# Binding the phenylalanine site of TusB

A phenylalanine projects from a helix of the sulfur relay protein TusB from Vibrio, with a methionine and a tryptophan on a nearby strand and acidic residues around the edges. This surface was the target for a 63-residue minibinder. No binding measurements enter this account; every structure and every effect is a prediction.

Target sequence: MLHIIKTIDAIEDSLLFSHLDDQFILVEDAVYGLISQKVLNGPIKDHLDHCYALAQDVQARGLDVQSIFKSQLVDFDAFVGLTEMHIQTMTWE

Starting binder: MSEKEAEKIIREFLKIIKNHLKRRLPPGEIEELIEKIRQMFQRKGIPEEIFERFLEEIAKLQQ

This is the structural model for those sequences.
């Protein structure tokens, strides 16, 4: 399952219902989590290697993400590819 | 809450149930998952009637 996370408050909820094979993408205001030490030190810390972010949402907000996350920024075409890799997608708001 | 919002919530959380039903999991695990969903609905202020409708949809999946 791919989890599409639209808010910071929804990050923990998506992790609570996830399985080992699940992937995550931060979109909209959820991308602010990538510059929040509270979020990065929380439950997401063990999932960062399979957590993506929509590049346009990061760019639109002028966020300076750490270099380790730069390879996990995806454009819209890569986002579509992620949705096609999974039987189901779920949106969290 | 609008009816459109309620239908979206039920449809989205049924995906979690369907994903679990496809996995060969212990019999009690689905019940624990449903309880976690109930507690989250309460925390987010989602009316109890929406959770009751969600349970009805789960029952339809198991027919």
């Amino acid at each position: 399952m791919l989890h599409i996370i639209k808010t910071i408050d929804a990050i923990e909820d998506s992790l609570l219902f996830s399985h080992l094979d699940d992937q995550f993408i931060l979109v909209e205001d959820a991308v602010y989590g990538l510059i929040s030490q509270k979020v990065l030190n929380g439950p997401i810390k063990d999932h960062l290697d399979h957590c993506y972010a929509l590049a346009q949402d990061v760019q639109a907000r002028g966020l300076d993400v750490q270099s380790i996350f730069k390879s996990q920024l995806v454009d819209f075409d890569a986002f579509v590819g992620l949705t096609e890799m999974h039987i189901q997608t779920m949106t969290w708001e | 809450m609008s009816e459109k919002e309620a239908e979206k919530i039920i449809r989205e959380f049924l995906k979690i149930i369907k994903n679990h039903l496809k996995r060969r999991l212990p019999p009690g695990e689905i019940e624990e998952l449903i309880e976690k969903i109930r507690q989250m609905f309460q925390r987010k202020g989602i009316p109890e009637e929406i959770f009751e409708r969600f349970l009805e949809e789960i029952a339809k999946l198991q027919q």

At the start, binder I16 on helix 1 and L33, K36, I37 and M40 on helix 2 surrounded that phenylalanine, target F17. Binder F13 and I16 covered target M90 and W92. Salt bridges joined binder K8 to target E93, binder R23 to target D21, and binder R43 and K44 to target D13.

Every change below is in the binder, and each trial was compared with the incumbent, the best design up to that point.

## Helix 1 and the target's strand

Trial 1 made E12K/K15R, and predicted binding was essentially unchanged. Where E12 had only grazed the strand, lysine lay against target M90 and W92 and hydrogen bonded to the backbone of T91. R15 kept the old lysine's bond to the backbone of target T89 but leaned on M90 instead of Q88. Contacts lost elsewhere may have offset the gains. The starting design remained the incumbent.

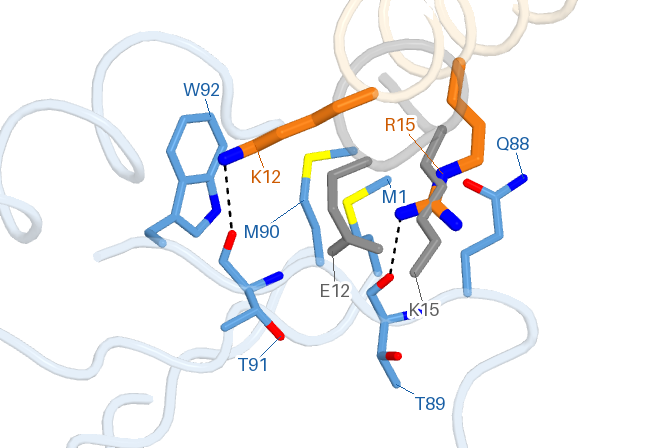
E12K/K15R beside target Q88, T89, M90, T91 and W92, with old side chains gray, new ones orange and target residues blue. Dashes in these pictures mark polar contacts in a single prediction; the description keeps to bonds found in a majority of the models.

In trial 2, K18Q/N19W was predicted to destabilize the complex. On helix 1, K18 had brushed target Q88 and N19 had rested against target M1. The variant could not be placed reliably, so its contacts are unknown, but tryptophan may be too bulky for the space asparagine occupied.

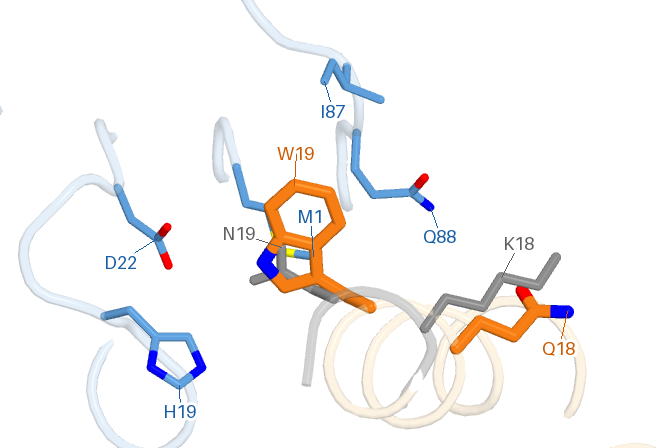
K18Q/N19W near target M1, I87 and Q88.

## The two helices around target F17

Trial 3 combined I16K/R23L/K36M/I37T, and predicted affinity fell steeply. No dependable binding mode emerged. I16 had touched target F17, M90 and W92, so lysine there would bring a charge into a nonpolar cluster. Leucine could not replace the salt bridge from R23 to target D21, and two more neighbors of F17 changed as well, leaving the blame shared.

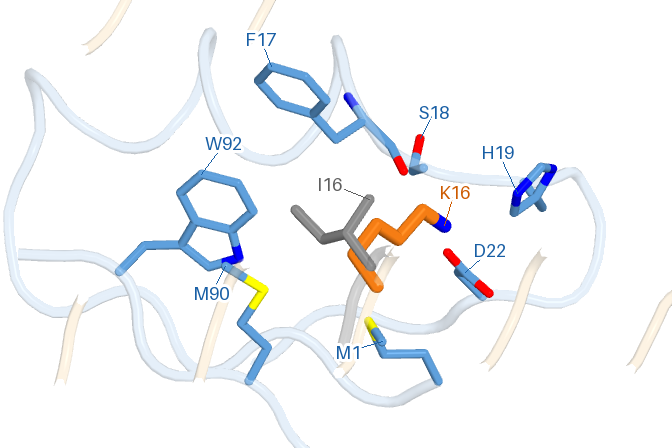
I16K laid onto the earlier design's pose, among target F17, M90 and W92.

K15F/I16A/K18R/K44A, in trial 4, was predicted to be severely damaging. The binder's placement became uncertain. Alanine would probably leave a hollow where I16 had been, while the side chains at 15 and 44 could no longer bond to the target's T89 backbone and D13, respectively.

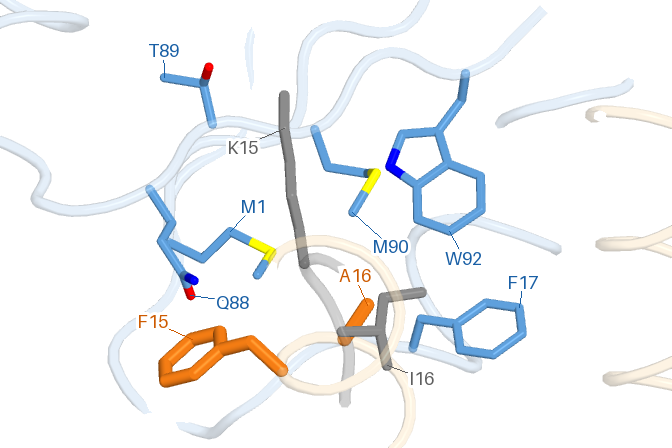
K15F/I16A near target F17, Q88, T89, M90 and W92.

With K15E/K18P/R23I/L33I in trial 5, predicted binding was reduced. The binder shifted, bringing P18 against target F17 and S18. E15 lost the bond to target T89, neither I23 nor I33 held a lasting contact, and binder K44 parted from target D13. Proline lacks the backbone hydrogen that a helix needs and may have contributed to the shift.

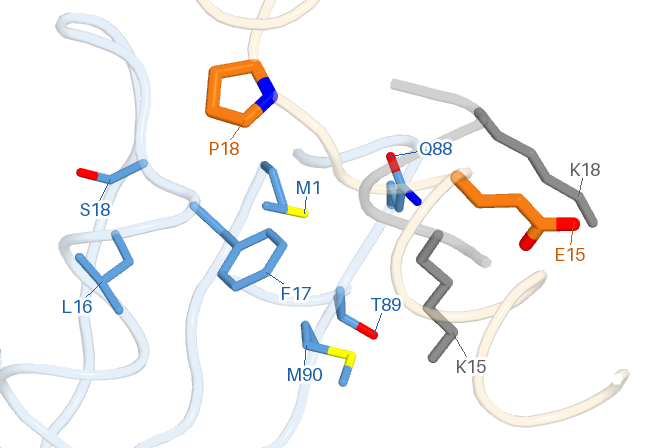
K15E/K18P with target F17, S18, Q88 and T89.

Trial 6 introduced E12I/M40Y, which was predicted to destabilize the complex greatly. E12 had been peripheral, whereas M40 had lain against target D13 and F17. The model found no convincing arrangement for the variant. A rigid ring may fit poorly where flexible methionine sat, although M40Y was not tested alone.

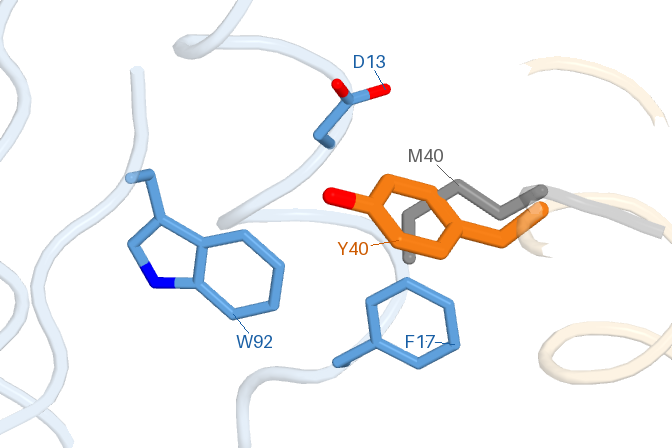
M40Y beside target D13, F17 and W92.

Trial 7 made L25A/I37T, and predicted affinity rose sharply. Position 25, in a loop, had no persistent target contact before or after, and the smaller T37 largely withdrew from target F17. Meanwhile binder F13 reached F17, and binder K36 met target L16 and hydrogen bonded to its backbone, although K44 lost its salt bridge with target D13. Trimming these side chains may have let their neighbors settle more closely. This variant became the incumbent.

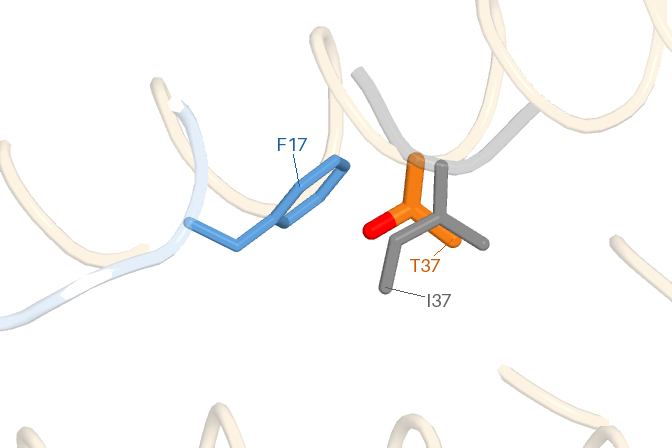
I37T next to target F17.

## The acidic edges

In trial 8, K15Q/R23K was predicted to be highly damaging. K23 still formed a salt bridge with target D21, though it lay against that residue less than arginine had. Q15 stayed beside target Q88 but lost the bond to the T89 backbone. That loss is a plausible cause, yet the contacts explain the size of the drop only in part.

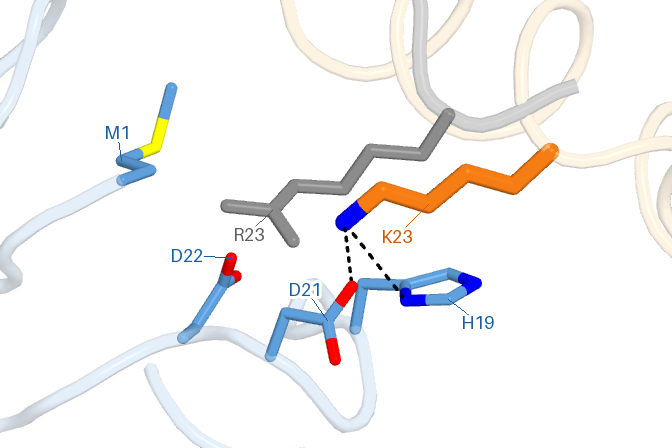
R23K near target H19, D21 and D22.

Predicted binding was greatly reduced by R23T/M40E in trial 9. There was no trustworthy pose to inspect. Threonine could not preserve the salt bridge to target D21, and glutamate would put negative charge beside target D13, in a space where M40 had also touched F17 and W92.

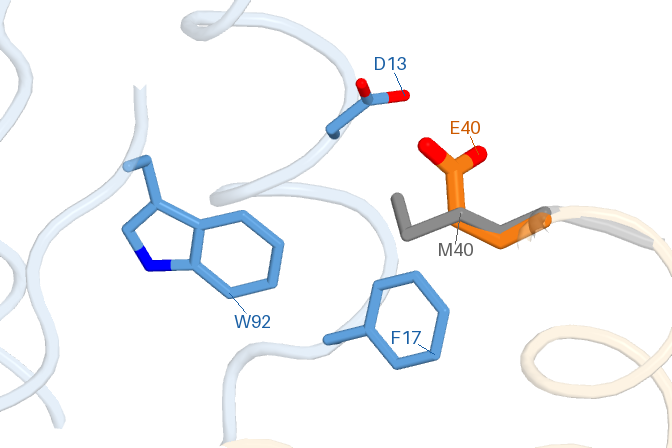
M40E laid onto the earlier design's pose, beside target D13, F17 and W92.

Trial 10 tried E12M/F13V/L33F/M40I, and predicted affinity fell a long way. The model could not settle on a placement. Binder F13, L33 and M40 had all touched target F17, and their replacements were respectively smaller, bulkier and branched near the backbone. All remained nonpolar, which suggests that shape matters here as well as hydrophobicity.

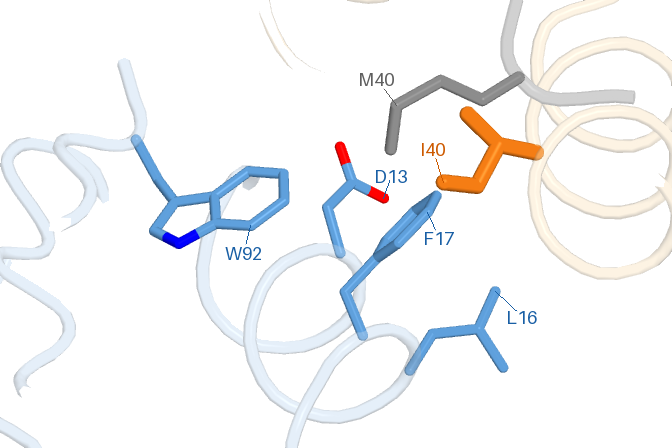
M40I among target D13, L16, F17 and W92.

E12D/M40R, in trial 11, was predicted to stabilize the complex. D12 rested against target M90, which E12 had only skimmed. R40 kept methionine's contacts with target F17 and W92 and added a salt bridge with D13. Arginine plausibly suits this boundary because its hydrocarbon stem can lie along rings while its charged tip reaches an acid. Both changes passed into the new incumbent.

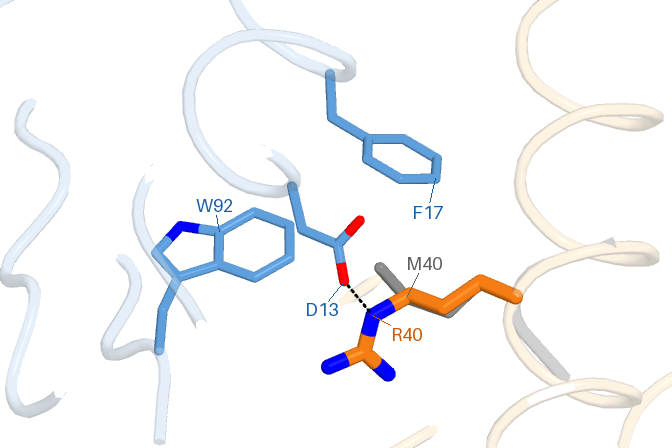
M40R with target D13, F17 and W92.

Trial 12 brought K22E/R23K/R40L/E48L, and predicted binding was improved. E22 drew back from target I87. K23 stayed against target H19 and D21, but its salt bridge went to D22, whereas arginine's had gone to D21. L40 kept the contact with target F17 and gave up D13 and W92, and position 48 on helix 3 stayed clear of the interface.

These contacts do not readily explain the gain. They do suggest that the salt bridge from position 40 was dispensable, and that R23K, also present in trial 8, was acceptable in this setting. All four changes entered the incumbent.

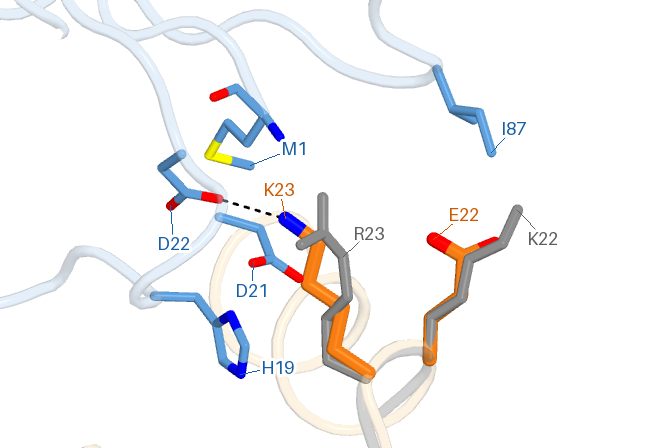
K22E/R23K near target H19, D21, D22 and I87.

## The hydrophobic center and its polar rim

In trial 13, F13P/K36E was predicted to destabilize the complex severely. No reliable pose was obtained. Proline removed a ring that had touched target F17, M90 and W92, and it may have distorted helix 1. Glutamate could not donate the hydrogen bond that K36 had made to the backbone of target L16.

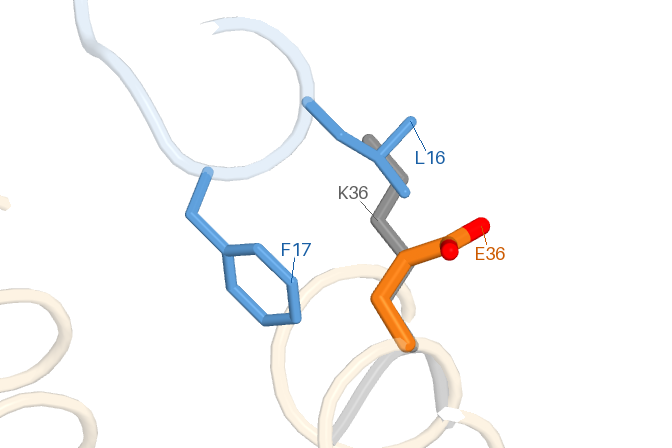
K36E laid onto the earlier design's pose, beside target L16 and F17.

Trial 14 made N19K/H20T, and predicted affinity dropped markedly. Binder N19 had touched target M1 and hydrogen bonded to D22, while binder H20 had touched target H19 and bonded to the backbone of F17. In the shifted complex, K19 only grazed target I87 and Q88, and T20 had no stable partner. Binder K15 also lost target Q88 and T89, and binder I16 lost F17. The original polar pair probably helped hold helix 1 in register.

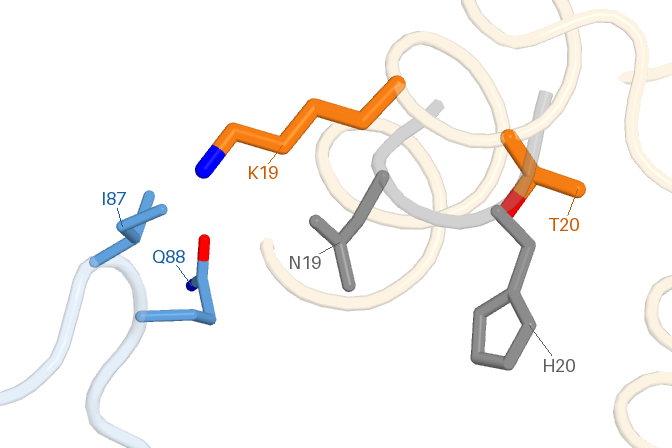
N19K/H20T near target I87 and Q88, with the old binder laid onto the new pose.

D12E/K15E/E22R/K23R, in trial 15, was predicted to be damaging. E12 kept the contact with target M90, and both E15 and R22 hydrogen bonded to target Q88. R23 bonded to target H19 and formed salt bridges with both D21 and D22. Richer contacts thus did not mean better predicted binding. As in trials 5 and 8, position 15 had lost its bond to the target's T89 backbone, which may have mattered more.

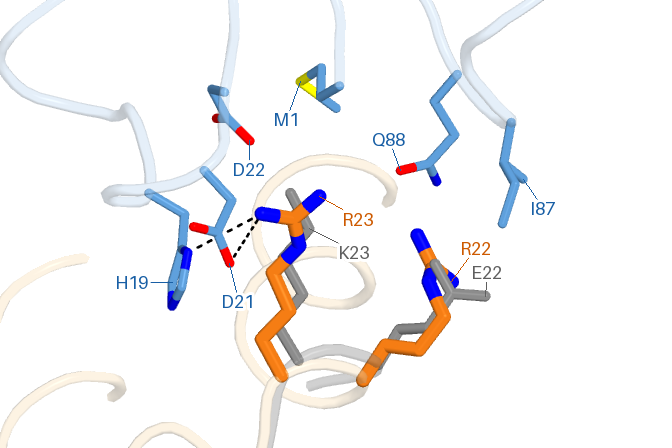
E22R/K23R with target H19, D21, D22 and Q88.

With K15F/K36Y/L40A/K44Y in trial 16, predicted binding was sharply reduced. The variant's position on the target was unresolved. Aromatic rings replaced the two lysines that had bonded to the target backbone at T89 and L16, and alanine probably covered less of target F17 than L40 had. K44 had been only marginally involved.

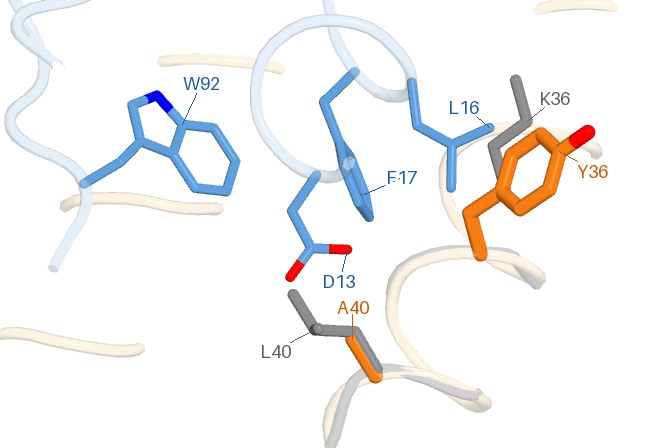
K36Y/L40A laid onto the earlier design's pose, near target D13, L16, F17 and W92.

Trial 17 made N19D/K23N, which was predicted to be very damaging. D19 still touched target M1, but it set a negative charge near target D22, where asparagine had made a hydrogen bond. N23 kept target H19 but lost both the D21 contact and the D22 salt bridge. Together the changes likely turned attraction into repulsion at this loop.

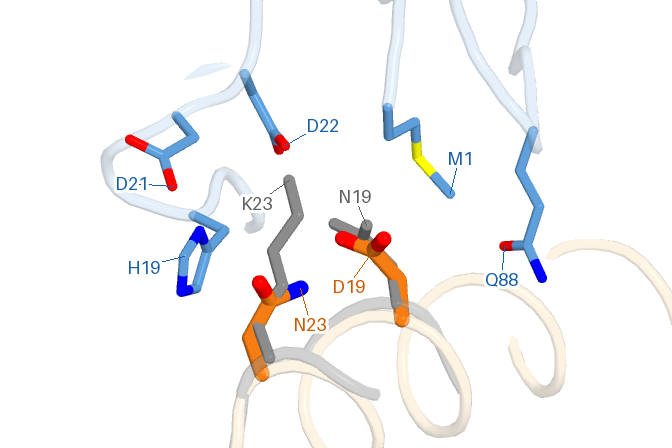
N19D/K23N facing target M1, H19, D21 and D22.

Under N19D/L40F/R43Y/K44R in trial 18, predicted affinity fell heavily. No credible arrangement was found. Aspartate again risked repelling target D22, tyrosine could not replace the salt bridge from R43 to target D13, and a ring at position 40 may have crowded target F17.

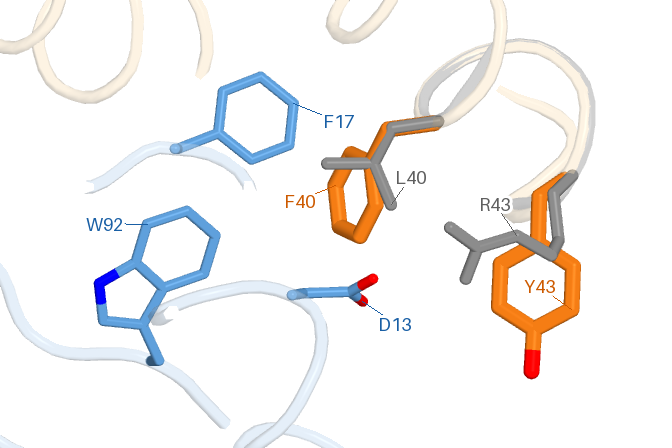
L40F/R43Y laid onto the earlier design's pose, near target D13, F17 and W92.

## The whole interface

The best design came from trial 12 and carried E12D/K22E/R23K/L25A/I37T/M40L/E48L relative to the start. Its predicted binding was greatly improved over the starting design, and its interface was modelled with confidence.

Final binder: MSEKEAEKIIRDFLKIIKNHLEKRAPPGEIEELIEKTRQLFQRKGIPLEIFERFLEEIAKLQQ

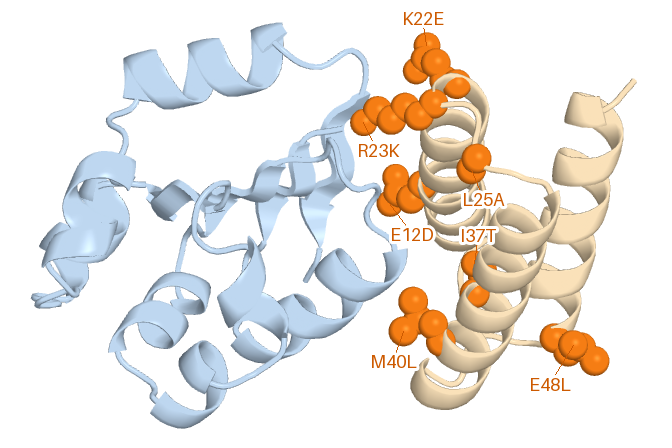
The final complex, with the target pale blue, the binder pale orange and side chains that differ from the start as orange spheres.

Because changes always came in groups, the preferences at single positions remain inferences. At the center, the predictions favor binder F13 and I16 over target F17, M90 and W92, with binder L33 and the stem of K36 also enclosing F17. Position 40 did best with leucine, arginine or methionine, all unbranched near the backbone and non-aromatic. The smaller A25 and T37 were favored as a pair.

Around the rim, the predictions favor hydrogen bond donors aimed at the target backbone: binder K15 (or arginine) to T89, binder H20 to F17, and binder K36 to L16. They also favor neutral N19 and a positive residue at 23 facing the target's D21–D22 loop, with binder R43 opposite target D13.

The predictions argue against charge or lost bulk at binder position 16, acids at 19 or 40, aromatic rings at 40, proline within helix 1, and giving up a backbone hydrogen bond for extra side-chain contacts.